User: What is the starting design, and how does it sit on its target, the bacterial small ribosomal subunit protein bS16?

Target: MAVTLRLARHGQKKRPFYRIVAADKSCRRDGRFLEIVGTYNPMVDPADVTLKEDRVKHWIDRGATTSELVRSLIRKKIPGYLESIEEKRRSKIQLLRKKRKERAASR

Starting binder: MLSEEERREFIAVSAYVLARLMGEEGDLPAFYRYVERLFRSGRSAEEIREKWNETFDFDEFFERARRELQ

Predicted structure:
């Protein structure tokens, strides 16, 4: 199951508010989701953003993707976190390639 | 202080940015009305821009959208 962190629209048409949700990528935008990990309403003053940092990290650590806006929200609210995850993933890929090369060479 | 033309551009580009980022491009007029309401409440474009930039990379998205719309 491929998971993404995205906005989910709620409220009435004239006064929408948004939840930030973990959802299966195959589900429709207004369909079911697995968990609410935050809220976002850019249309109120002041703009309202909440993130459940441990739940956001839980899903991203397990390979969840993010929409463009959610990525930007995370970069502002949890500085440096996404960058560290990308670095860890690159290092892991390089390690796996090294192990495959070593395994091939030992034969 | 923005001229009337600059204010109109800011509203149009901002509405486009918000609609696109929220995944609701088909409801662009609603975002246009939302941005207009912020001005009607007495806020300046600078105040609105600062508040958005506190939560996401608004300036980056705005400049990208402005170039696309030229």
């Amino acid at each position: 199951m491929a998971v993404t962190l995205r906005l989910a629209r709620h409220g009435q048409k004239k006064r929408p508010f948004y939840r930030i949700v973990a959802a299966d990528k195959s589900c429709r935008r207004d369909g079911r989701f697995l968990e609410i990990v935050g809220t976002y309403n850019p249309m109120v003053d002041p703009a309202d953003v909440t993130l459940k940092e441990d739940r956001v990290k839980h899903w991203i650590d397990r390979g969840a993707t993010t929409s463009e806006l959610v990525r930007s929200l995370i970069r502002k609210k949890i500085p440096g976190y996404l960058e560290s995850i990308e670095e860890k993933r690159r290092s892991k890929i390089q390690l796996l390639r090294k192990k495959r090369k070593e395994r091939a060479a030992s034969r | 202080m923005l001229s009337e033309e600059e204010r109109r551009e800011f509203i149009a580009v901002s509405a486009y940015v918000l609609a696109r980022l929220m995944g609701e491009e088909g409801d662009l007029p609603a975002f246009y009305r939302y941005v207009e309401r912020l001005f009607r409440s007495g806020r300046s474009a600078e105040e609105i821009r600062e508040k958005w930039n506190e939560t996401f990379d608004f300036d980056e998205f705005f400049e990208r959208a402005r170039r696309e719309l030229q």

Model: It is a 70-residue helical minibinder. Its Met22 nestles among target Leu7, Tyr18, Tyr40, Pro42 and Leu69, while its Phe31 and Tyr34 cover target Met43. Salt bridges join binder Glu24, Arg43, Asp57 and Arg64 to target Arg9, Asp45, Lys76 and Glu68, respectively.

All structures and effects here come from computing and comparing interfaces, not from measurement. Each round mutates the reference, meaning the current best binder, initially this one.

User: What happens to binding with leucine in place of Asn53 and glycine in place of Glu54?

Model: Predicted binding gets much weaker. In helix 3, Asn53's backbone hydrogen-bonds to target Lys76, which Glu54 grazes; the variant has no reliable placement. Glycine may loosen the helix, but the two effects can't be separated.

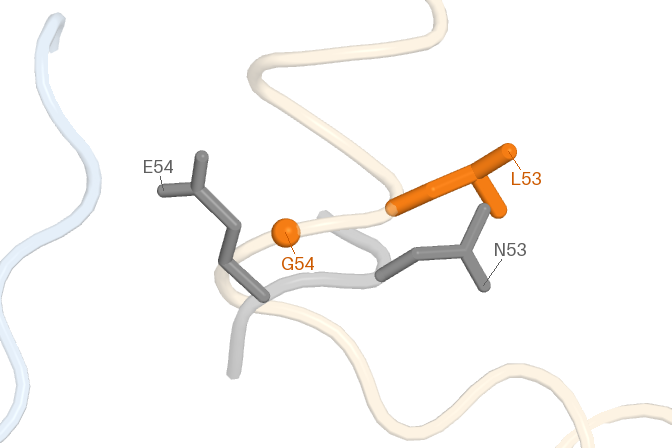
Leu53 and Gly54 overlaid on the earlier pose, with old side chains gray, new ones orange and target residues blue, though none is near enough to appear here. Only one of the repeated predictions is pictured each time, with dashes for its possible hydrogen bonds; the discussion ignores those that don't recur across predictions.

User: With valine in place of Leu21, how does the binder compare with the reference?

Model: It is predicted to bind comparably, so the reference stays. This helix 1 position still meets target Leu69, although binder Met22 loses touch with that residue. A smaller hydrophobic side chain seems sufficient.

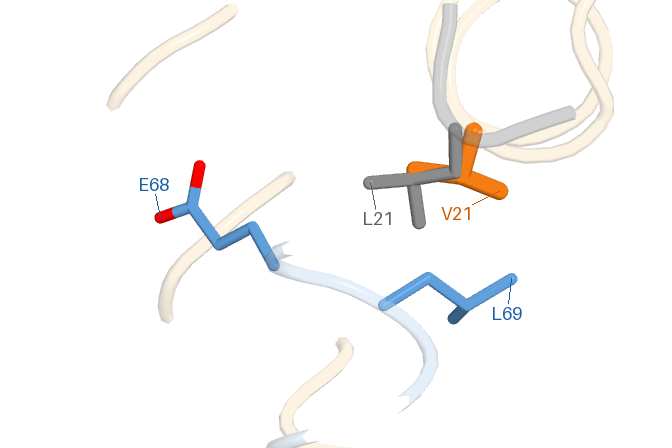
Valine in place of Leu21, beside target Glu68 and Leu69.

User: Is phenylalanine in place of Arg20, with methionine in place of Leu38, better, worse or the same?

Model: Far worse in the prediction, with no dependable pose. Arg20 in helix 1 brushes target Glu68, while Leu38 in helix 2 has no lasting target contact. Losing a positive charge near that glutamate, or disturbing the binder's core, could be responsible.

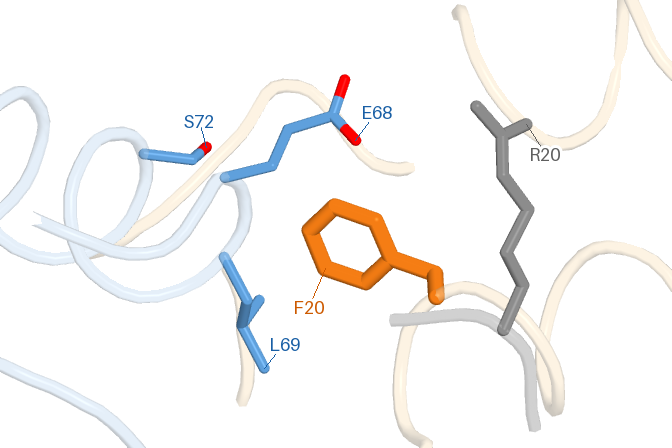
Phe20 overlaid on the earlier pose, near target Glu68, Leu69 and Ser72.

User: Suppose the binder has arginine in place of Tyr34 and aspartate in place of Arg37. What happens?

Model: Binding would probably weaken greatly, and the pose becomes uncertain. Both lie in helix 2, where Tyr34 covers target Met43 and Arg37 makes no consistent target contact. Arginine may shelter methionine poorly, and aspartate may destabilize the helix.

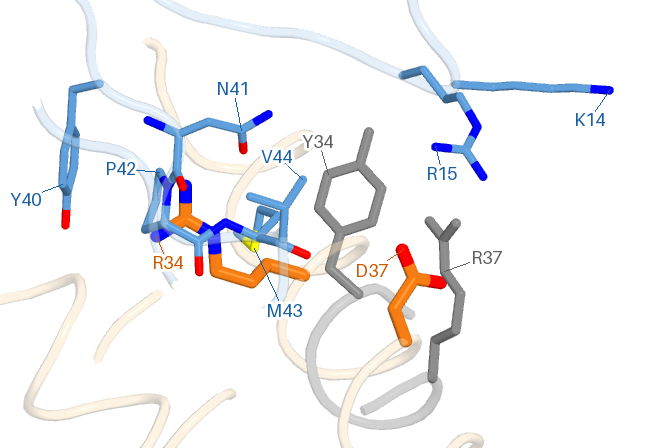
Arg34 and Asp37 overlaid on the earlier pose, near target Pro42, Met43 and Val44.

User: Tighter or looser with glutamate in place of Met1?

Model: Much looser, as modelled, with no trustworthy placement. Met1 sits at the binder's tip without a regular target partner, so the contacts don't explain this.

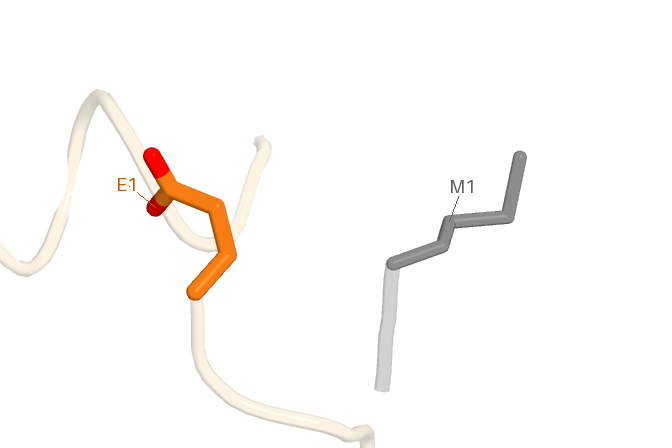
Glu1 overlaid on the earlier pose, with no target residue near enough to draw.

User: What happens if we go with histidine in place of Phe61?

Model: Predicted binding gets weaker. Phe61 in helix 4 lies against target Glu68 and Ser72, whereas the histidine variant finds no convincing pose. Its smaller, more polar ring may cover that surface less well.

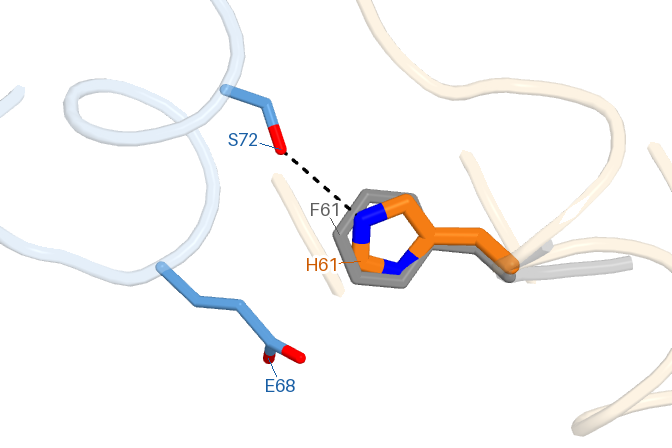
Histidine in place of Phe61, beside target Glu68 and Ser72.

User: How does histidine in place of Leu21 compare with the reference?

Model: It is predicted to bind worse and can't be placed reliably. A polar ring is plausibly a poor substitute for leucine against hydrophobic target Leu69.

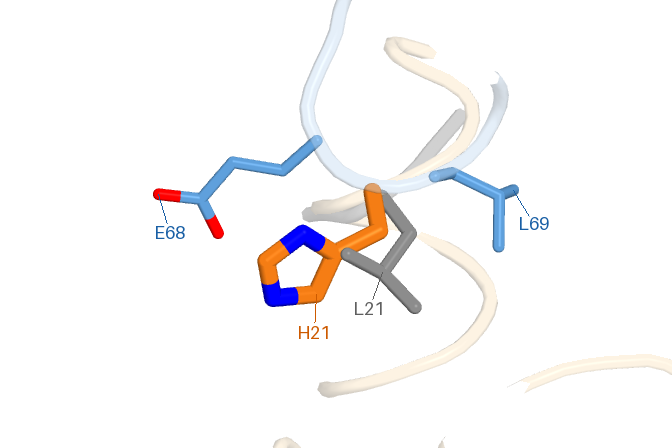
Histidine in place of Leu21, beside target Glu68 and Leu69.

User: Is tryptophan in place of Met22, with arginine in place of Phe61, better, worse or the same?

Model: About the same in the prediction, so neither is kept. The pose shifts: Trp22 in helix 1 hydrogen-bonds to target Tyr18 and still touches Leu69, but gives up methionine's contacts with Leu7, Tyr40 and Pro42. Arg61 makes a salt bridge to target Glu68 and a hydrogen bond to Ser72, while binder Glu24 leaves target Arg9. The new polar bonds may offset the lost packing.

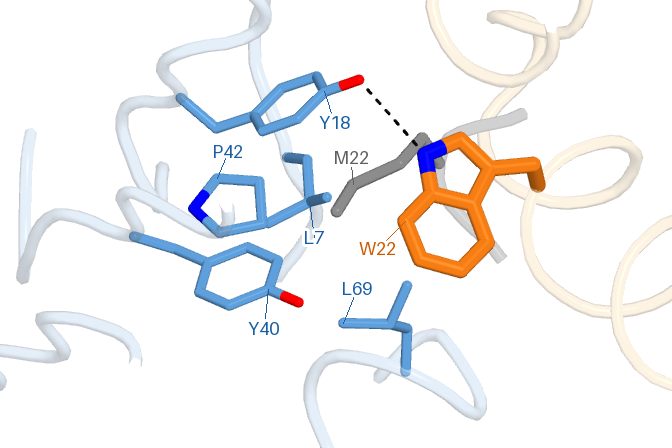
Tryptophan in place of Met22, among target Leu7, Tyr18, Tyr40, Pro42 and Leu69.

User: Suppose we introduce phenylalanine in place of Leu21 and valine in place of Leu38.

Model: Binding would probably weaken sharply, with no settled pose. Phenylalanine may be too bulky where leucine meets target Leu69, though Val38 could also unsettle helix 2 away from the interface.

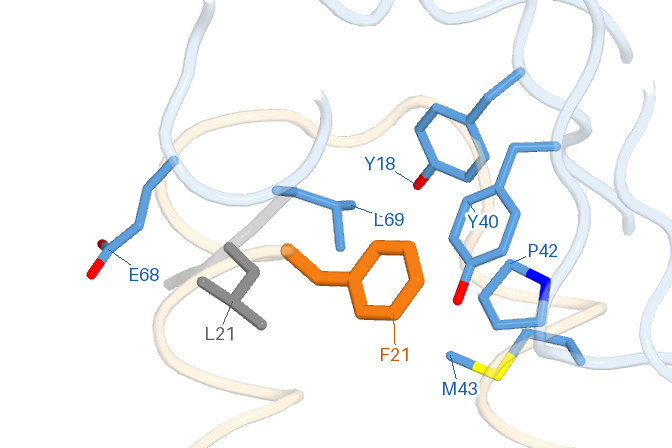
Phe21 overlaid on the earlier pose, near target Tyr40, Pro42, Glu68 and Leu69.

User: Tighter or looser with alanine in place of Gly26?

Model: Tighter, as modelled, and this becomes the reference. Gly26 in helix 2 has no stable target contact, and alanine only skims target Arg9 and Tyr18. Binder Glu25 gains hydrogen bonds to both, while Glu24 loses its salt bridge to Arg9. Alanine may steady the helix and so reposition the adjoining loop.

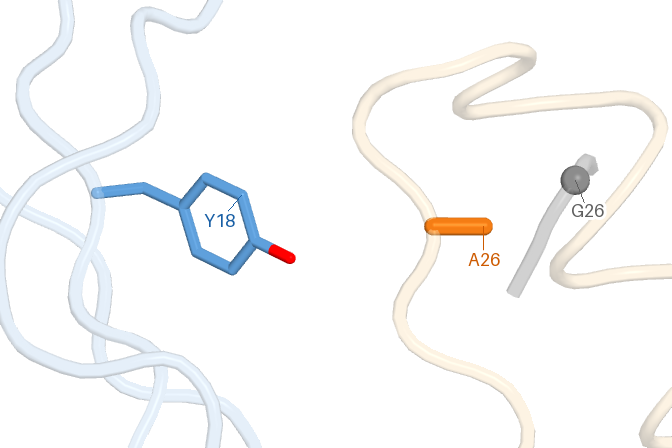
Alanine in place of Gly26 near target Tyr18, with the old binder overlaid on the new pose.

User: What happens to binding with alanine in place of Asp27?

Model: It is predicted to weaken, so Asp27 stays. In the reference, this helix 2 aspartate forms a salt bridge with target Arg9. Alanine loses that contact, and binder Glu25's new hydrogen bonds go too, suggesting that the negative charge helps organize this patch.

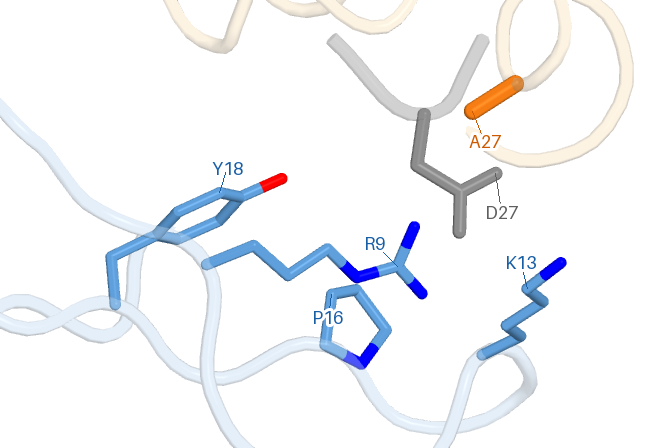
Alanine in place of Asp27, near target Arg9, Lys13, Pro16 and Tyr18.

User: With glutamine in place of Ala30, how does the binder compare?

Model: It is predicted to bind far better and becomes the reference, carrying Ala26 along. Either residue at this helix 2 position touches target Met43. Binder Met22 gains contact with target Tyr40 and Pro42 but loses Leu69. Glutamine's longer, polar side chain may suit the interface edge, though the contacts don't explain so large a gain.

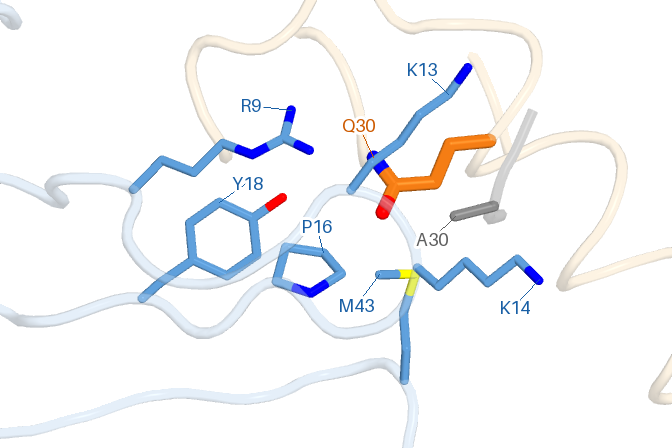
Glutamine in place of Ala30, near target Lys13, Lys14, Pro16 and Met43.

User: Is glutamate in place of Arg20 better, worse or the same?

Model: Far worse, by prediction, so Arg20 stays. It now forms a salt bridge with target Glu68, which glutamate loses and would presumably repel. Binder Lys51 also lets go of target Pro42, Val44 and Asp45.

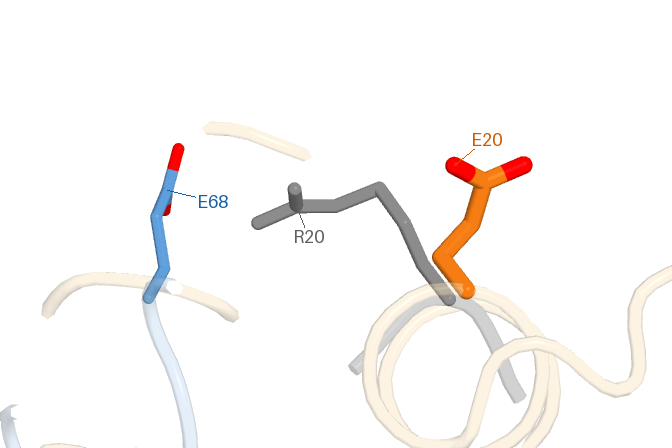
Glutamate in place of Arg20, near target Glu68.

User: Suppose we put methionine in place of Glu24 and valine in place of Phe61.

Model: Binding would probably fall steeply, with no credible pose. Glu24, in the loop after helix 1, touches target Tyr18 and pairs with Arg9, while Phe61 rests on target Glu68. Losing the charge at one site or the reach at the other could account for it.

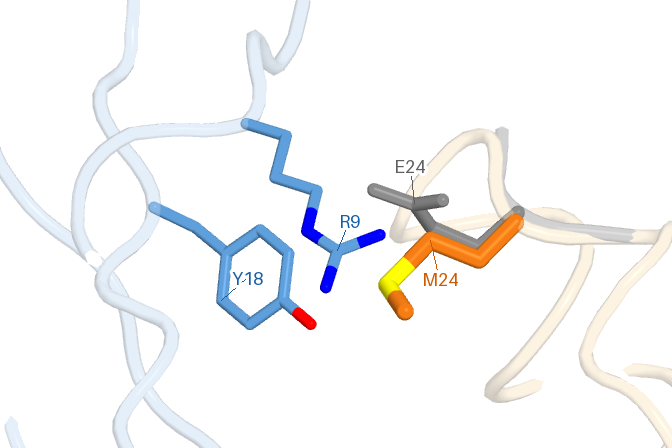
Methionine in place of Glu24, near target Arg9 and Tyr18.

User: Tighter or looser with methionine in place of Leu21?

Model: Looser, as modelled. Methionine touches target Leu69 just as leucine does, so the contacts offer no explanation. Together with the other variants here, it hints that extra length or bulk is unwelcome.

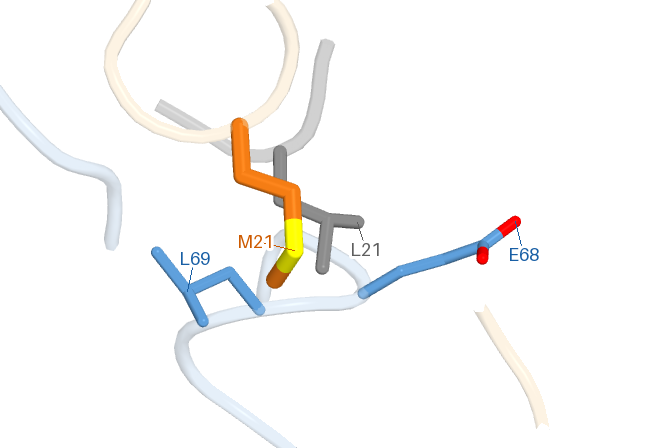
Methionine in place of Leu21, beside target Glu68 and Leu69.

User: What happens with leucine in place of Trp52 and glutamine in place of Arg64?

Model: Predicted binding gets much weaker. Trp52 in helix 3 lies against target Pro42 and hydrogen-bonds to its backbone, while Arg64 in helix 4 pairs with target Glu68. Neither replacement keeps a contact: leucine has no side-chain donor, and glutamine no charge. Binder Met22 also slips from target Leu7, Tyr40 and Pro42. Either mutation could drive the loss.

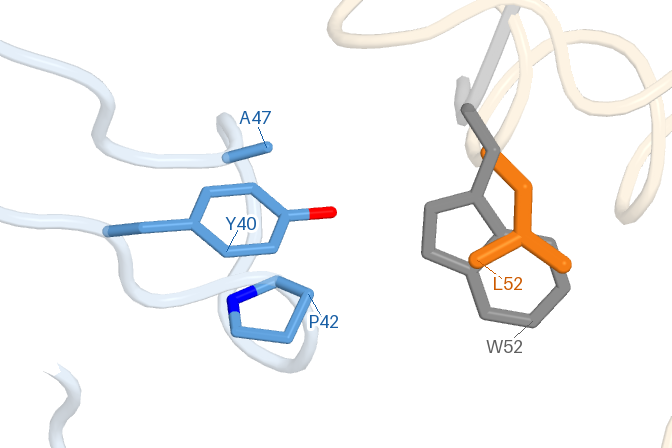
Leucine in place of Trp52, near target Tyr40, Pro42 and Ala47.

User: How does tyrosine in place of Leu18, with asparagine in place of Arg64, compare?

Model: It is predicted to bind far worse than the reference. Leu18 in helix 1 grazes target Pro42; tyrosine meets target Met43 instead, and binder Met22 loses target Tyr40 and Pro42, perhaps through crowding. Asn64 drops the salt bridge to target Glu68. That loss recurs from the previous round, making it a suspect, although it is never isolated.

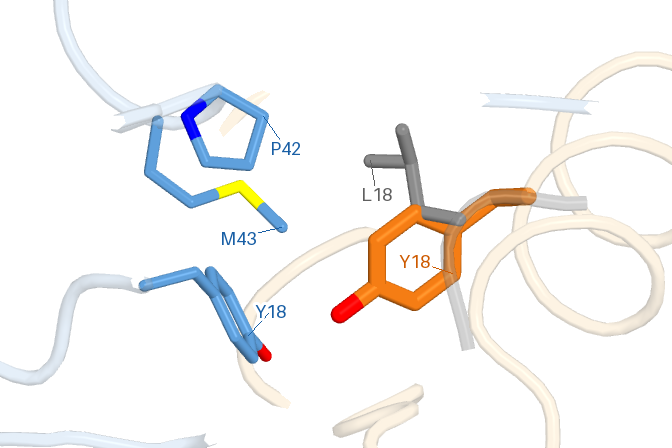
Tyrosine in place of Leu18, near target Tyr18, Pro42 and Met43.

User: Is alanine in place of Leu21, with tyrosine in place of Trp52, better, worse or the same?

Model: Better in the prediction, and both join the reference. Ala21 still touches target Leu69, which binder Met22 regains. Tyr52 keeps the packing and backbone hydrogen bond with target Pro42 and adds Ala47. Binder Asp27 gains a hydrogen bond to target Tyr18, though Glu24 loses its salt bridge to target Arg9. Slimmer side chains may allow a closer fit, but neither mutation can take the credit alone.

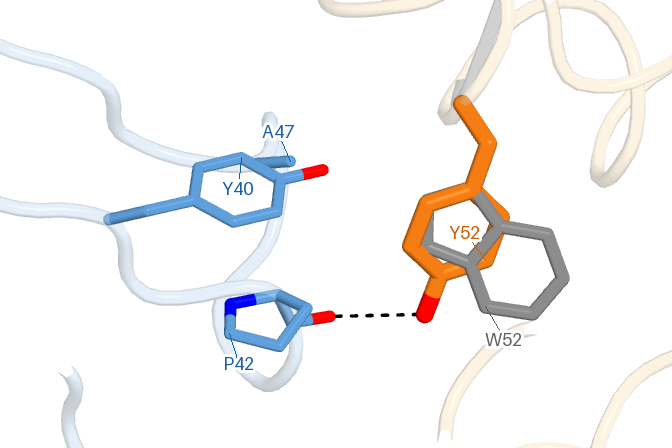
Tyrosine in place of Trp52, near target Tyr40, Pro42 and Ala47.

User: Suppose we introduce valine in place of Thr55.

Model: Binding would probably weaken, so Thr55 stays. In helix 3, both residues fit against target Tyr40, Ala47 and Val49, but only threonine hydrogen-bonds to Tyr40. Binder Phe56 also loses touch with that tyrosine. Since the two side chains are so alike in shape, the hydroxyl is the likely difference.

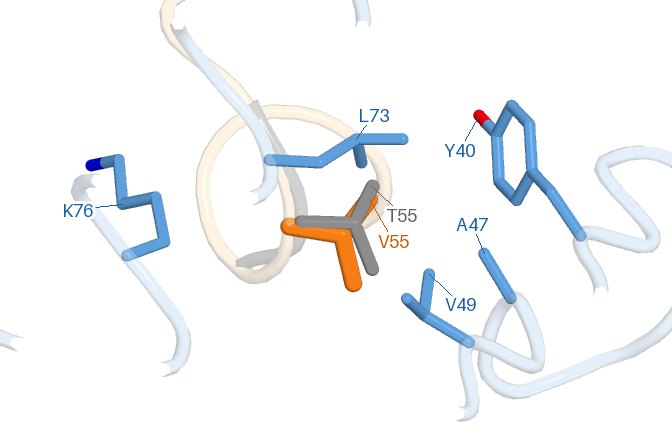
Valine in place of Thr55, near target Tyr40, Ala47 and Val49.

User: Which design comes out best overall?

Model: The one carrying Ala21, Ala26, Gln30 and Tyr52. It is predicted to bind far better than the start, with a confidently modelled interface.

Final binder: MLSEEERREFIAVSAYVLARAMGEEADLPQFYRYVERLFRSGRSAEEIREKYNETFDFDEFFERARRELQ

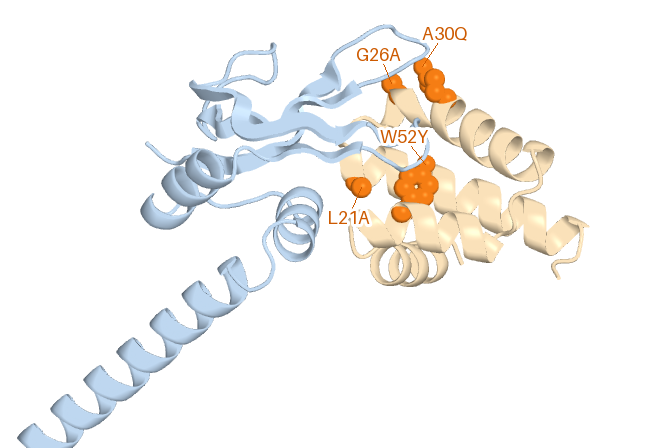
The whole final complex, with the target pale blue, the binder pale orange and the side chains that differ from the start as orange spheres.

User: What does this target want from a binder?

Model: The predictions favor a hydrophobic center with well-placed hydrogen bonds. Binder Met22 fits among target Leu7, Tyr18, Tyr40, Pro42 and Leu69, beside a compact nonpolar residue at binder position 21. Binder Phe31 and Tyr34 cover target Met43, and binder Phe56 and Phe61 meet target Leu69. Position 52 appears to suit an aromatic donor for the backbone of target Pro42, and position 55 a hydroxyl for target Tyr40. Helix 2 does well with Ala26 and with Gln30, which in the final model hydrogen-bonds to the backbone of target Lys13.

Around that center, they favor complementary charges: binder Asp27 for target Arg9, Glu24 for target Arg29, Asp57 for target Arg75 and Lys76, Arg43 and Lys51 for target Asp45, and arginines at 20 and 64 near target Glu68.

They disfavor long or ring-bearing side chains at binder position 21, histidine at 61, a negative charge at 20, and removing Asp27's charge or Thr55's hydroxyl. Replacing Trp52 with leucine or neutralizing Glu24 or Arg64 also looks risky, though that evidence comes only from paired mutations.